Substitutions in a nanobody against the dehydrogenase YdfG

The site on YdfG, an NADP-dependent 3-hydroxy acid dehydrogenase from Dyadobacter, posed a problem of mixed chemistry. Its aromatic rings, prolines and aliphatic side chains offered nonpolar surface, but among them lay glycines with exposed backbone groups and charged residues such as lysine. A binder had to cover the greasy patches without stranding polar groups that would otherwise bond to water.

Target sequence: MSKNIIVSGASGGLGKDVVNKLAGGENNLYVTFGSKKVDTFQDLENVTSQVVDLTDQDAAMNFVNATIEKAGTIQAGIFLAGGYAPGNLHATDDALLEKMFNINFFTAFHLVKPLMKHFETTGGGQFIFIGARPALEADQGKGNFAYALSKSLVFKMAEFINSEGKSKNITATVIVPSTIDTPMNREAMPDADFSKWVSGTDIAENIAFVLSESGAKLRETVLKVYNNG

Starting nanobody: QVQLQESGGGLVQAGGSLRLSCTYSGQVDDNNAFGWFRQAPGKERETVATISEALDLIQYADAVKGRFTISRDNAKDTVYLEMNSLKPEDTAVYYCASWNSRTPPPPPLNWGQGTQVTVSS

The two are predicted to dock like this:
């Protein structure tokens, strides 16, 4: 019922919605910010915030170990950290690839590795990743080559976790949003039918379901939260 | 909202130079990235150059590398594209765009209206 949950990238576009939804339940949240601490969650007694450079493997491992020491048992990790840059193959160089891999894959991997060991010794746990539609649909991904490739590694990592975790009560779920209804996106697409989109709250509600008793029985889940977009 | 206005397009002879400017306004934070894109007749819009301070990243399409330079002047709220050694193949409508480099999933880009660049041989 009550859970200790790591949430990475909590200052990003989905972070407020996810943290607020989960903090409203019986959970203790251990959240990370990338480079700058914000006061967003200061009023929430069940949220502990820390600035962690998740591209640094040792910093991420130290964060997980310190969180385990404080919380005892962690039941879930939700990995929201990420970044985006456009470009097709002909506009992609090694620097862009390395940047996208670091921000979208390694920030998650650095947390997965110590948490997998923890879940194996504590009787299970849940990983929740944020996927991307361009990683699933090559025609949509070719204009975002490095980004889509970096996100494709997240889907493959989830597959490996699910395979290794089947006998260990460990699962990985990939939440795949489409266009999220935000003021910024409305202004960028003022003529769009906003009723076809999803909200950050809709994404947070789906994450909360995956964490529920019934949702925890899901395995190998790629949850496409597209509405009609 | 970030509003974008391009200027500096026109007709230029092959081998010449041109400077495009994109003045931005509105709510711009540390995560806003900018880029120049182009669309030639009958072709898809393609990335020319991008600049992201949050990601510490500047990138160029292969076709323009070494000839074009993107830069950002925060004091003037302007992104520039310096275009040197222009070729007829560079003829296109050039668009400025901005996006938040931290929003999931890939954000819709916020586009300017475009400026025509024509390179005559």
């Amino acid at each position: 019922m009550s859970k200790n949950i790591i949430v990475s990238g909590a200052s990003g576009g989905l972070g407020k919605d996810v943290v607020n939804k989960l903090a409203g339940g019986e959970n203790n949240l251990y959240v990370t910010f990338g480079s700058k601490k914000v006061d967003t969650f200061q009023d929430l007694e069940n949220v502990t915030s820390q600035v962690v450079d998740l591209t640094d493997q040792d910093a991420a491992m130290n964060f997980v170990n310190a969180t385990i020491e404080k919380a005892g048992t962690i039941q879930a990790g939700i990995f929201l950290a990420g970044g985006y840059a456009p470009g097709n193959l002909h506009a992609t160089d090694d620097a862009l690839l390395e940047k996208m891999f670091n921000i979208n894959f390694f920030t998650a991997f650095h947390l997965v590795k110590p948490l997998m060991k923890h879940f194996e010794t504590t009787g299970g746990g849940q990983f929740i990743f944020i996927g991307a539609r361009p990683a699933l649909e090559a025609d949509q991904g070719k204009g975002n080559f490095a980004y889509a490739l970096s996100k494709s590694l997240v889907f493959k990592m989830a597959e490996f976790i699910n395979s290794e975790g089947k006998s260990k009560n460990i699962t990985a779920t990939v939440i795949v949003p489409s266009t999220i209804d935000t003021p910024m996106n409305r202004e960028a697409m003022p003529d769009a039918d906003f009723s076809k989109w999803v909200s950050g709250t809709d994404i947070a509600e789906n994450i909360a379901f995956v964490l529920s008793e019934s949702g925890a029985k899901l395995r190998e889940t790629v949850l496409k939260v597209y509405n009609n977009g | 909202q970030v509003q974008l206005q391009e200027s500096g397009g026109g007709l230029v002879q092959a081998g010449g130079s041109l400077r495009l400017s994109c003045t931005y306004s509105g709510q711009v934070d540390d995560n806003n990235a900018f880029g120049w894109f182009r669309q030639a007749p009958g072709k898809e819009r393609e990335t020319v150059a991008t600049i992201s301070e949050a990601l510490d990243l500047i990138q160029y399409a292969d076709a323009v590398k070494g000839r074009f330079t993107i830069s950002r002047d925060n004091a003037k709220d302007t992104v520039y594209l310096e275009m040197n050694s222009l070729k007829p193949e560079d003829t296109a409508v050039y668009y400025c765009a901005s996006w938040n480099s931290r929003t999931p999933p890939p954000p819709p880009l916020n586009w300017g209206q475009g400026t025509q660049v024509t390179v005559s041989s």

Residues are numbered sequentially along each chain, without an antibody numbering scheme. In the starting model, the nanobody's proline-rich CDR3 loop ran past target Leu14, Tyr84, Tyr147 and Pro177, while CDR2 and the framework met the stretch from Pro86 to Ile103. Every structure and every verdict on binding here came from a prediction of the interface, and none from measurement. Each mutant carried a single substitution in the running best, initially the starting nanobody, and was compared with it.

1. Binder Pro106 to Arg replaced a CDR3 residue that rested against target Tyr84, Pro134 and Tyr147. The substitution was computed to be strongly unfavorable and was dropped. The mutant could not be placed on the target with confidence, so there were no new contacts to interpret. A long, charged side chain was probably a poor match for a space lined by rings.

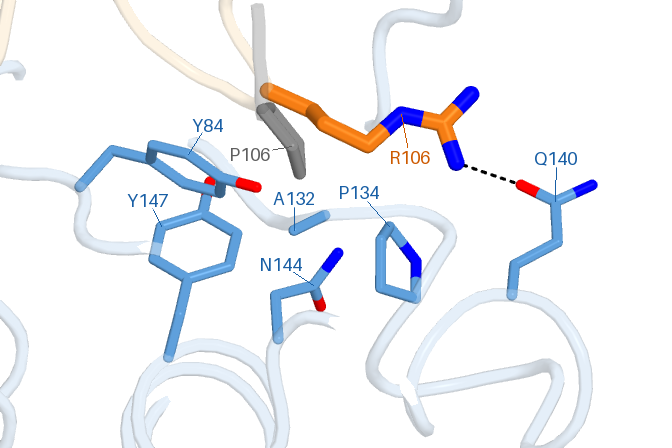
Binder Pro106 to Arg near target Tyr84, Pro134 and Tyr147, with the old side chain in gray, the new one in orange and target residues in blue. The close-ups each come from a single predicted structure, whose polar contacts are dashed; the text counts only contacts that most of the models share.

2. Binder Pro106 to Ile put a branched hydrocarbon at the same spot beside target Tyr84, Pro134 and Tyr147. This mutant was computed to be about neutral, and proline stayed. Isoleucine kept all of those partners, and binder Leu57 additionally reached target Lys99. The proline ring itself seemed dispensable if a compact nonpolar group could fill its place.

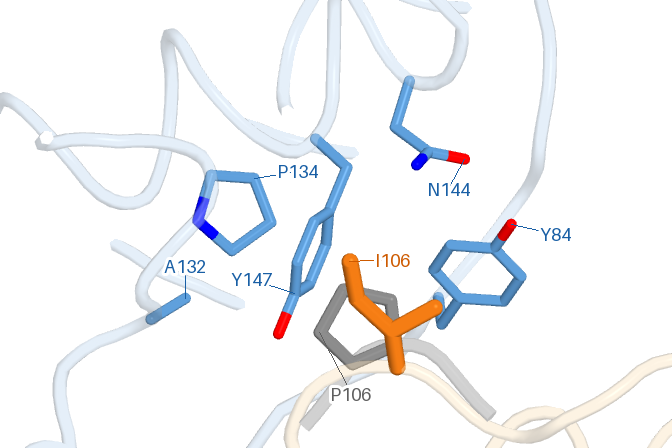
Binder Pro106 to Ile, with target Tyr84, Pro134 and Tyr147.

3. Binder Pro104 to Ala removed a CDR3 ring that had leaned on target Leu14. The change was computed to be favorable, and the mutant became the running best. Alanine lay against target Ile130 instead, and its backbone formed a hydrogen bond with target Tyr147. A smaller residue with a less constrained backbone may have let the loop settle more closely into the site.

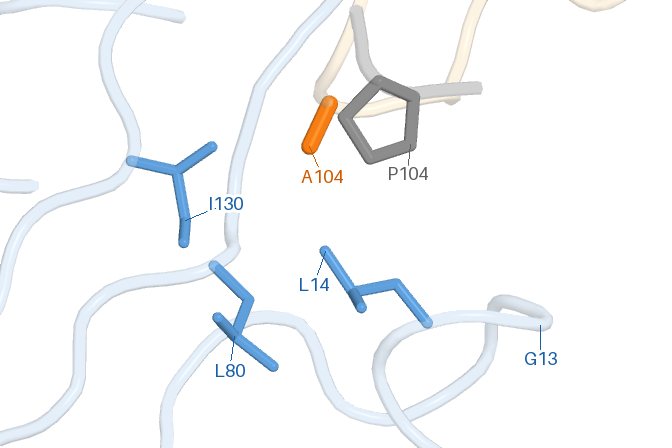
Binder Pro104 to Ala, with target Leu14, Leu80 and Ile130.

4. Binder Pro106 to Leu, now in the Ala104 background, again altered the residue that met target Tyr84, Pro134 and Tyr147. It was computed to be unfavorable and was discarded. Leucine held only Pro134, and binder Ala104 lost both its hydrogen bond and its contact with target Ile130, which binder Pro105 took over. Leucine branches farther from the backbone than isoleucine, so shape may have mattered as well as greasiness, although the two were tested in different backgrounds.

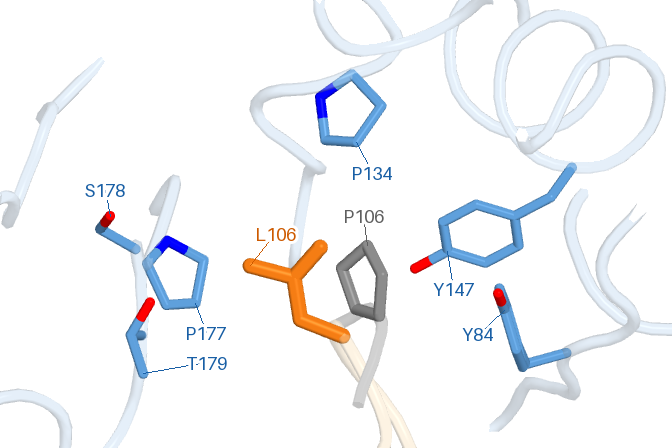
Binder Pro106 to Leu, with target Tyr84, Pro134, Tyr147 and Pro177.

5. Binder Thr103 to Arg enlarged a CDR3 residue that only grazed target Gly83 and Tyr84. The computed effect was negligible, and threonine was retained. Arginine made only a glancing approach to target Gly13, while binder Ala104 lost its contacts with target Ile130 and Tyr147. That this loss carried no clear penalty warned against crediting those contacts alone for the advantage of alanine.

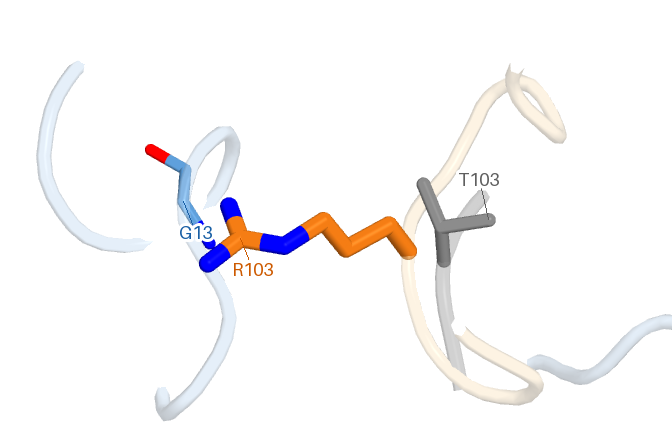
Binder Thr103 to Arg, with target Gly13.

6. Binder Leu109 to Val shortened a side chain late in CDR3 that lightly brushed target Tyr84 and Ala188. The mutant was computed to be unfavorable, so leucine remained. Valine kept just the faint contact with Ala188. So small a change at the interface hardly explained the result, and leucine may instead have been supporting the shape of the loop.

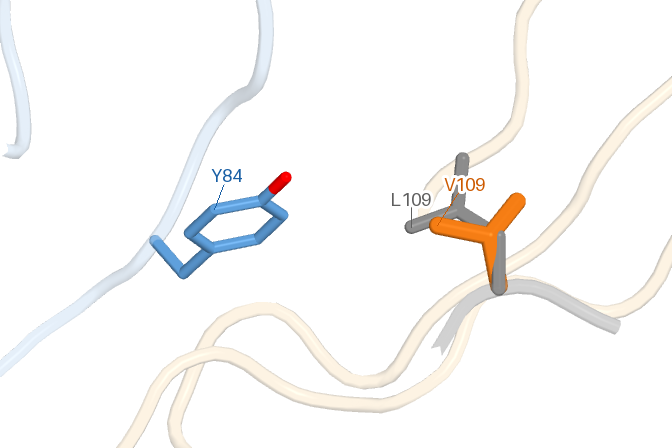
Binder Leu109 to Val, with target Tyr84.

7. Binder Leu109 to Gly removed that side chain altogether, including its light touch on target Tyr84 and Ala188. Computed to be strongly unfavorable, this substitution was also rejected. Glycine still skimmed Ala188, but binder Ala104 parted from target Ile130 and Tyr147, and binder Pro106 from target Pro134. The penalty grew as the side chain shrank, consistent with leucine bracing CDR3 and glycine leaving it too flexible.

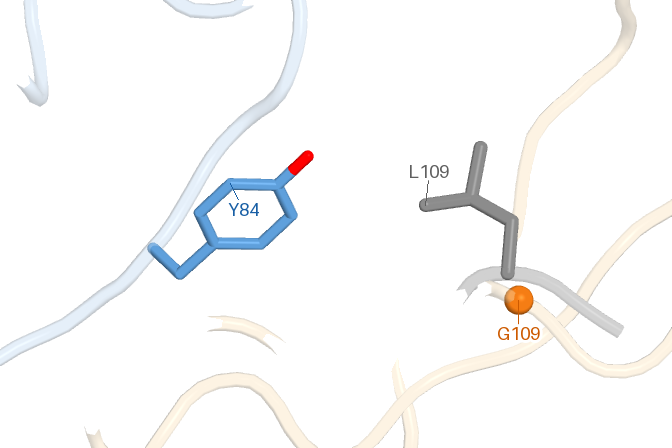
Binder Leu109 to Gly, with target Tyr84.

8. Binder Trp99 to Val exchanged the large aromatic residue near the start of CDR3, which lay against target Tyr84 and Pro86. The result was computed to be highly unfavorable, and tryptophan was kept. No reliable binding arrangement emerged for the mutant. An indole offers a broad, flat face to tyrosine and proline rings, and valine was presumably too small to replace it.

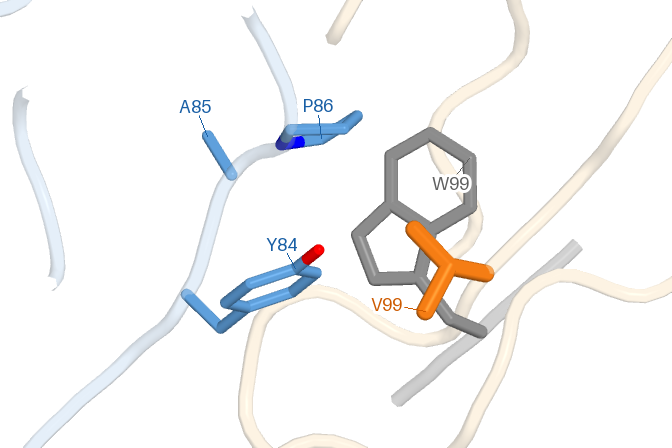
Binder Trp99 to Val, with target Tyr84, Ala85 and Pro86.

9. Binder Ala104 to Arg replaced the residue that touched target Ile130 and hydrogen-bonded through its backbone to target Tyr147. This was computed to be unfavorable, leaving alanine in the running best. Arginine lost both interactions and lay against target Leu14, as proline had, while binder Pro106 lost target Pro134. Freedom from the proline ring was apparently not enough, and this largely nonpolar corner seemed to call for a small residue.

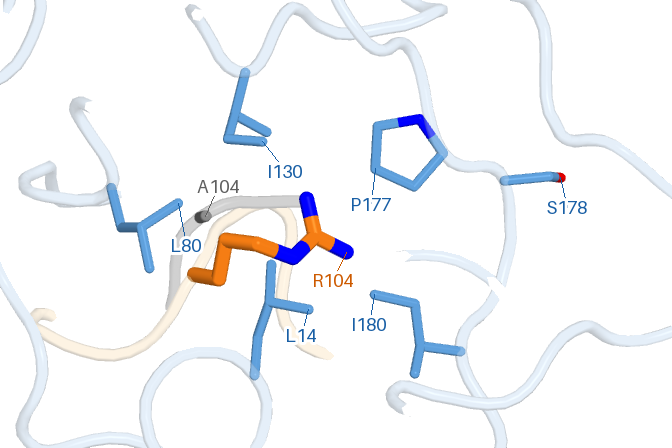
Binder Ala104 to Arg, with target Leu14, Leu80, Ile130 and Ile180.

10. Binder Leu57 to Met changed a CDR2 side chain that sat against target Leu96. The computation found essentially no difference, and the mutant was not adopted. Methionine preserved that contact and also extended to target Lys99. One flexible hydrophobic residue appeared to serve about as well as another here.

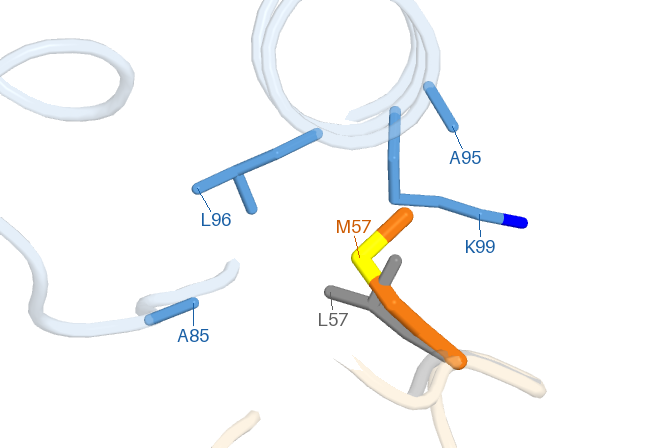
Binder Leu57 to Met, with target Leu96 and Lys99.

11. Binder Pro107 to Leu altered a CDR3 proline in contact with target Tyr84. It was computed to be neither favorable nor unfavorable, and proline stayed. Leucine met target Met184 instead, while binder Ala104 lost target Ile130 and Tyr147 and binder Pro106 lost target Pro134. The new nonpolar pairing may have compensated, but the contacts did not clearly account for the even result.

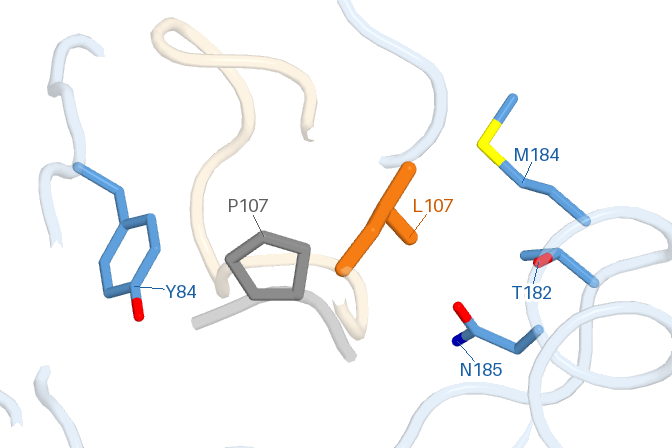
Binder Pro107 to Leu, with target Tyr84, Met184 and Asn185.

12. Binder Arg102 to Ile replaced a charged CDR3 residue that, in the running best, made only slight contact with target Gly82 and Gly83. The substitution was computed to be favorable and was carried forward alongside Ala104. Isoleucine itself merely brushed those glycines and target Ile103, but its neighbors engaged more closely. Binder Thr103 formed backbone-to-backbone hydrogen bonds with Gly82 and Gly83, and the backbone of binder Ala104 bonded to target Lys151. Meanwhile, binder Leu55 lost target Ile103 and binder Pro105 lost target Ile180. The benefit was probably indirect: a beta-branched residue favors an extended backbone suited to such pairing, and removing a positive charge may have eased the approach to Lys151.

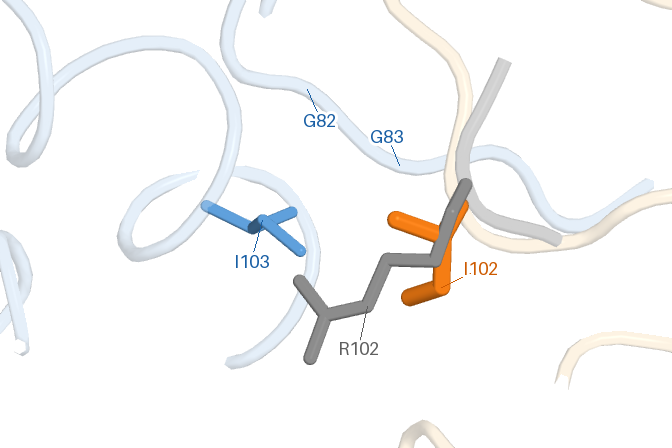
Binder Arg102 to Ile, with target Gly82, Gly83 and Ile103.

13. Binder Ser101 to Thr added a methyl group to a CDR3 residue whose backbone was hydrogen-bonded to that of target Tyr84. The mutant was computed to be unfavorable and was set aside. That bond survived, but binder Thr103 lost its pairing with target Gly82 and Gly83, and binder Ala104 left target Ile130. Binder Leu55 and Pro105 regained target Ile103 and Ile180, respectively. The extra bulk may have nudged the loop away from the glycines, at a cost that the restored nonpolar contacts did not repay.

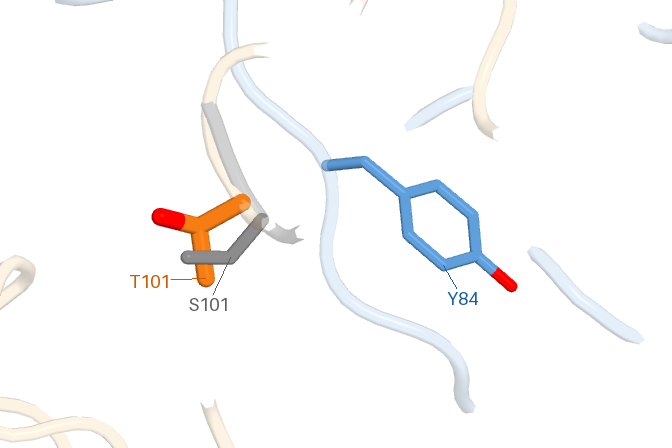
Binder Ser101 to Thr, with target Tyr84.

14. Binder Pro105 to Val changed a CDR3 residue that by then rested only on target Pro177. The outcome was computed to be favorable, and valine joined Ile102 and Ala104 in the running best. It kept Pro177 and recovered the contact with target Ile180, with no losses elsewhere. Its branched side chain likely spanned this hydrophobic patch better than a ring tied back to the main chain.

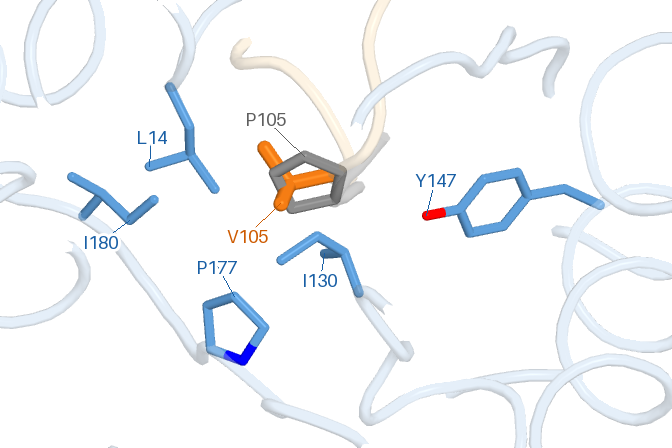
Binder Pro105 to Val, with target Ile130, Pro177 and Ile180.

15. Binder Leu57 to Tyr introduced an aromatic ring at the CDR2 position facing target Leu96. The computed standing was about unchanged, so leucine was retained. Tyrosine contacted target Ala85, Leu96 and Met100 and hydrogen-bonded to the backbone of target Tyr84. Binder Leu55 gained target Gly83 and Ile103, while its backbone bond to target Lys99 passed to binder Asp56. As with methionine, extra contacts brought no predicted gain, suggesting a tolerant position.

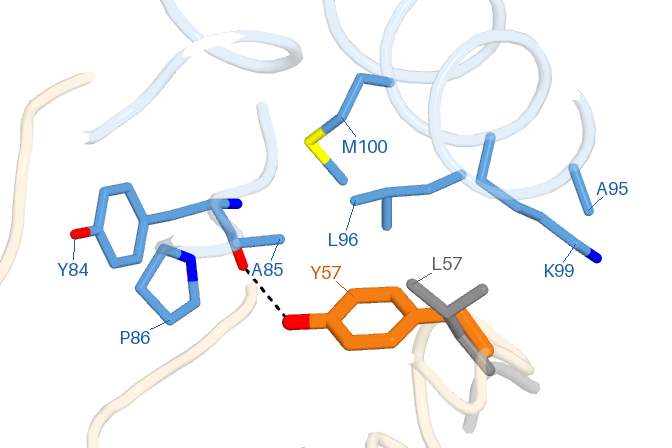
Binder Leu57 to Tyr, with target Tyr84, Ala85, Leu96 and Met100.

The best design overall was mutant 14, which combined Arg102 to Ile, Pro104 to Ala and Pro105 to Val. It was computed to be far more favorable than the starting nanobody, and its interface was predicted with confidence.

Final nanobody: QVQLQESGGGLVQAGGSLRLSCTYSGQVDDNNAFGWFRQAPGKERETVATISEALDLIQYADAVKGRFTISRDNAKDTVYLEMNSLKPEDTAVYYCASWNSITAVPPPLNWGQGTQVTVSS

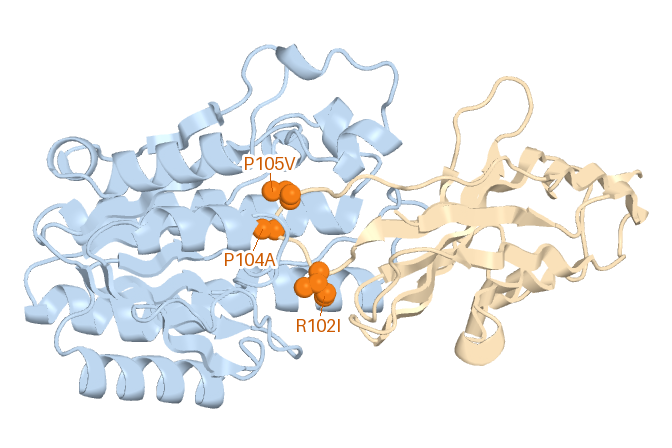
The whole final complex, with the target in pale blue, the binder in pale orange and the side chains that differ from the start as orange spheres.

For this target, the predictions favored a CDR3 that paired its backbone with the site and filled nonpolar spaces with closely fitting side chains. Binder position 99 called for a large aromatic against target Tyr84 and Pro86. A small serine at 101 and isoleucine at 102 suited the backbone pairing of binder Ser101 and Thr103 with target Gly82 to Tyr84. Position 104 favored alanine, lying against target Leu80 and Ile130 with its backbone bonded to Tyr147 and Lys151. Position 105 favored valine across target Pro177 and Ile180, and 106 accepted proline or isoleucine beside target Pro134 and Tyr147. Binder Leu109 was worth keeping despite its slight contact, whereas positions 57, 103 and 107 tolerated the replacements tried. The modelled interface also included salt bridges from binder Asp30 and Lys65 to target Lys36 and Asp93, respectively, though these were never varied. The predictions argued against arginine at binder 104 or 106, leucine at 106, added bulk at 101, and smaller side chains at 99 or 109.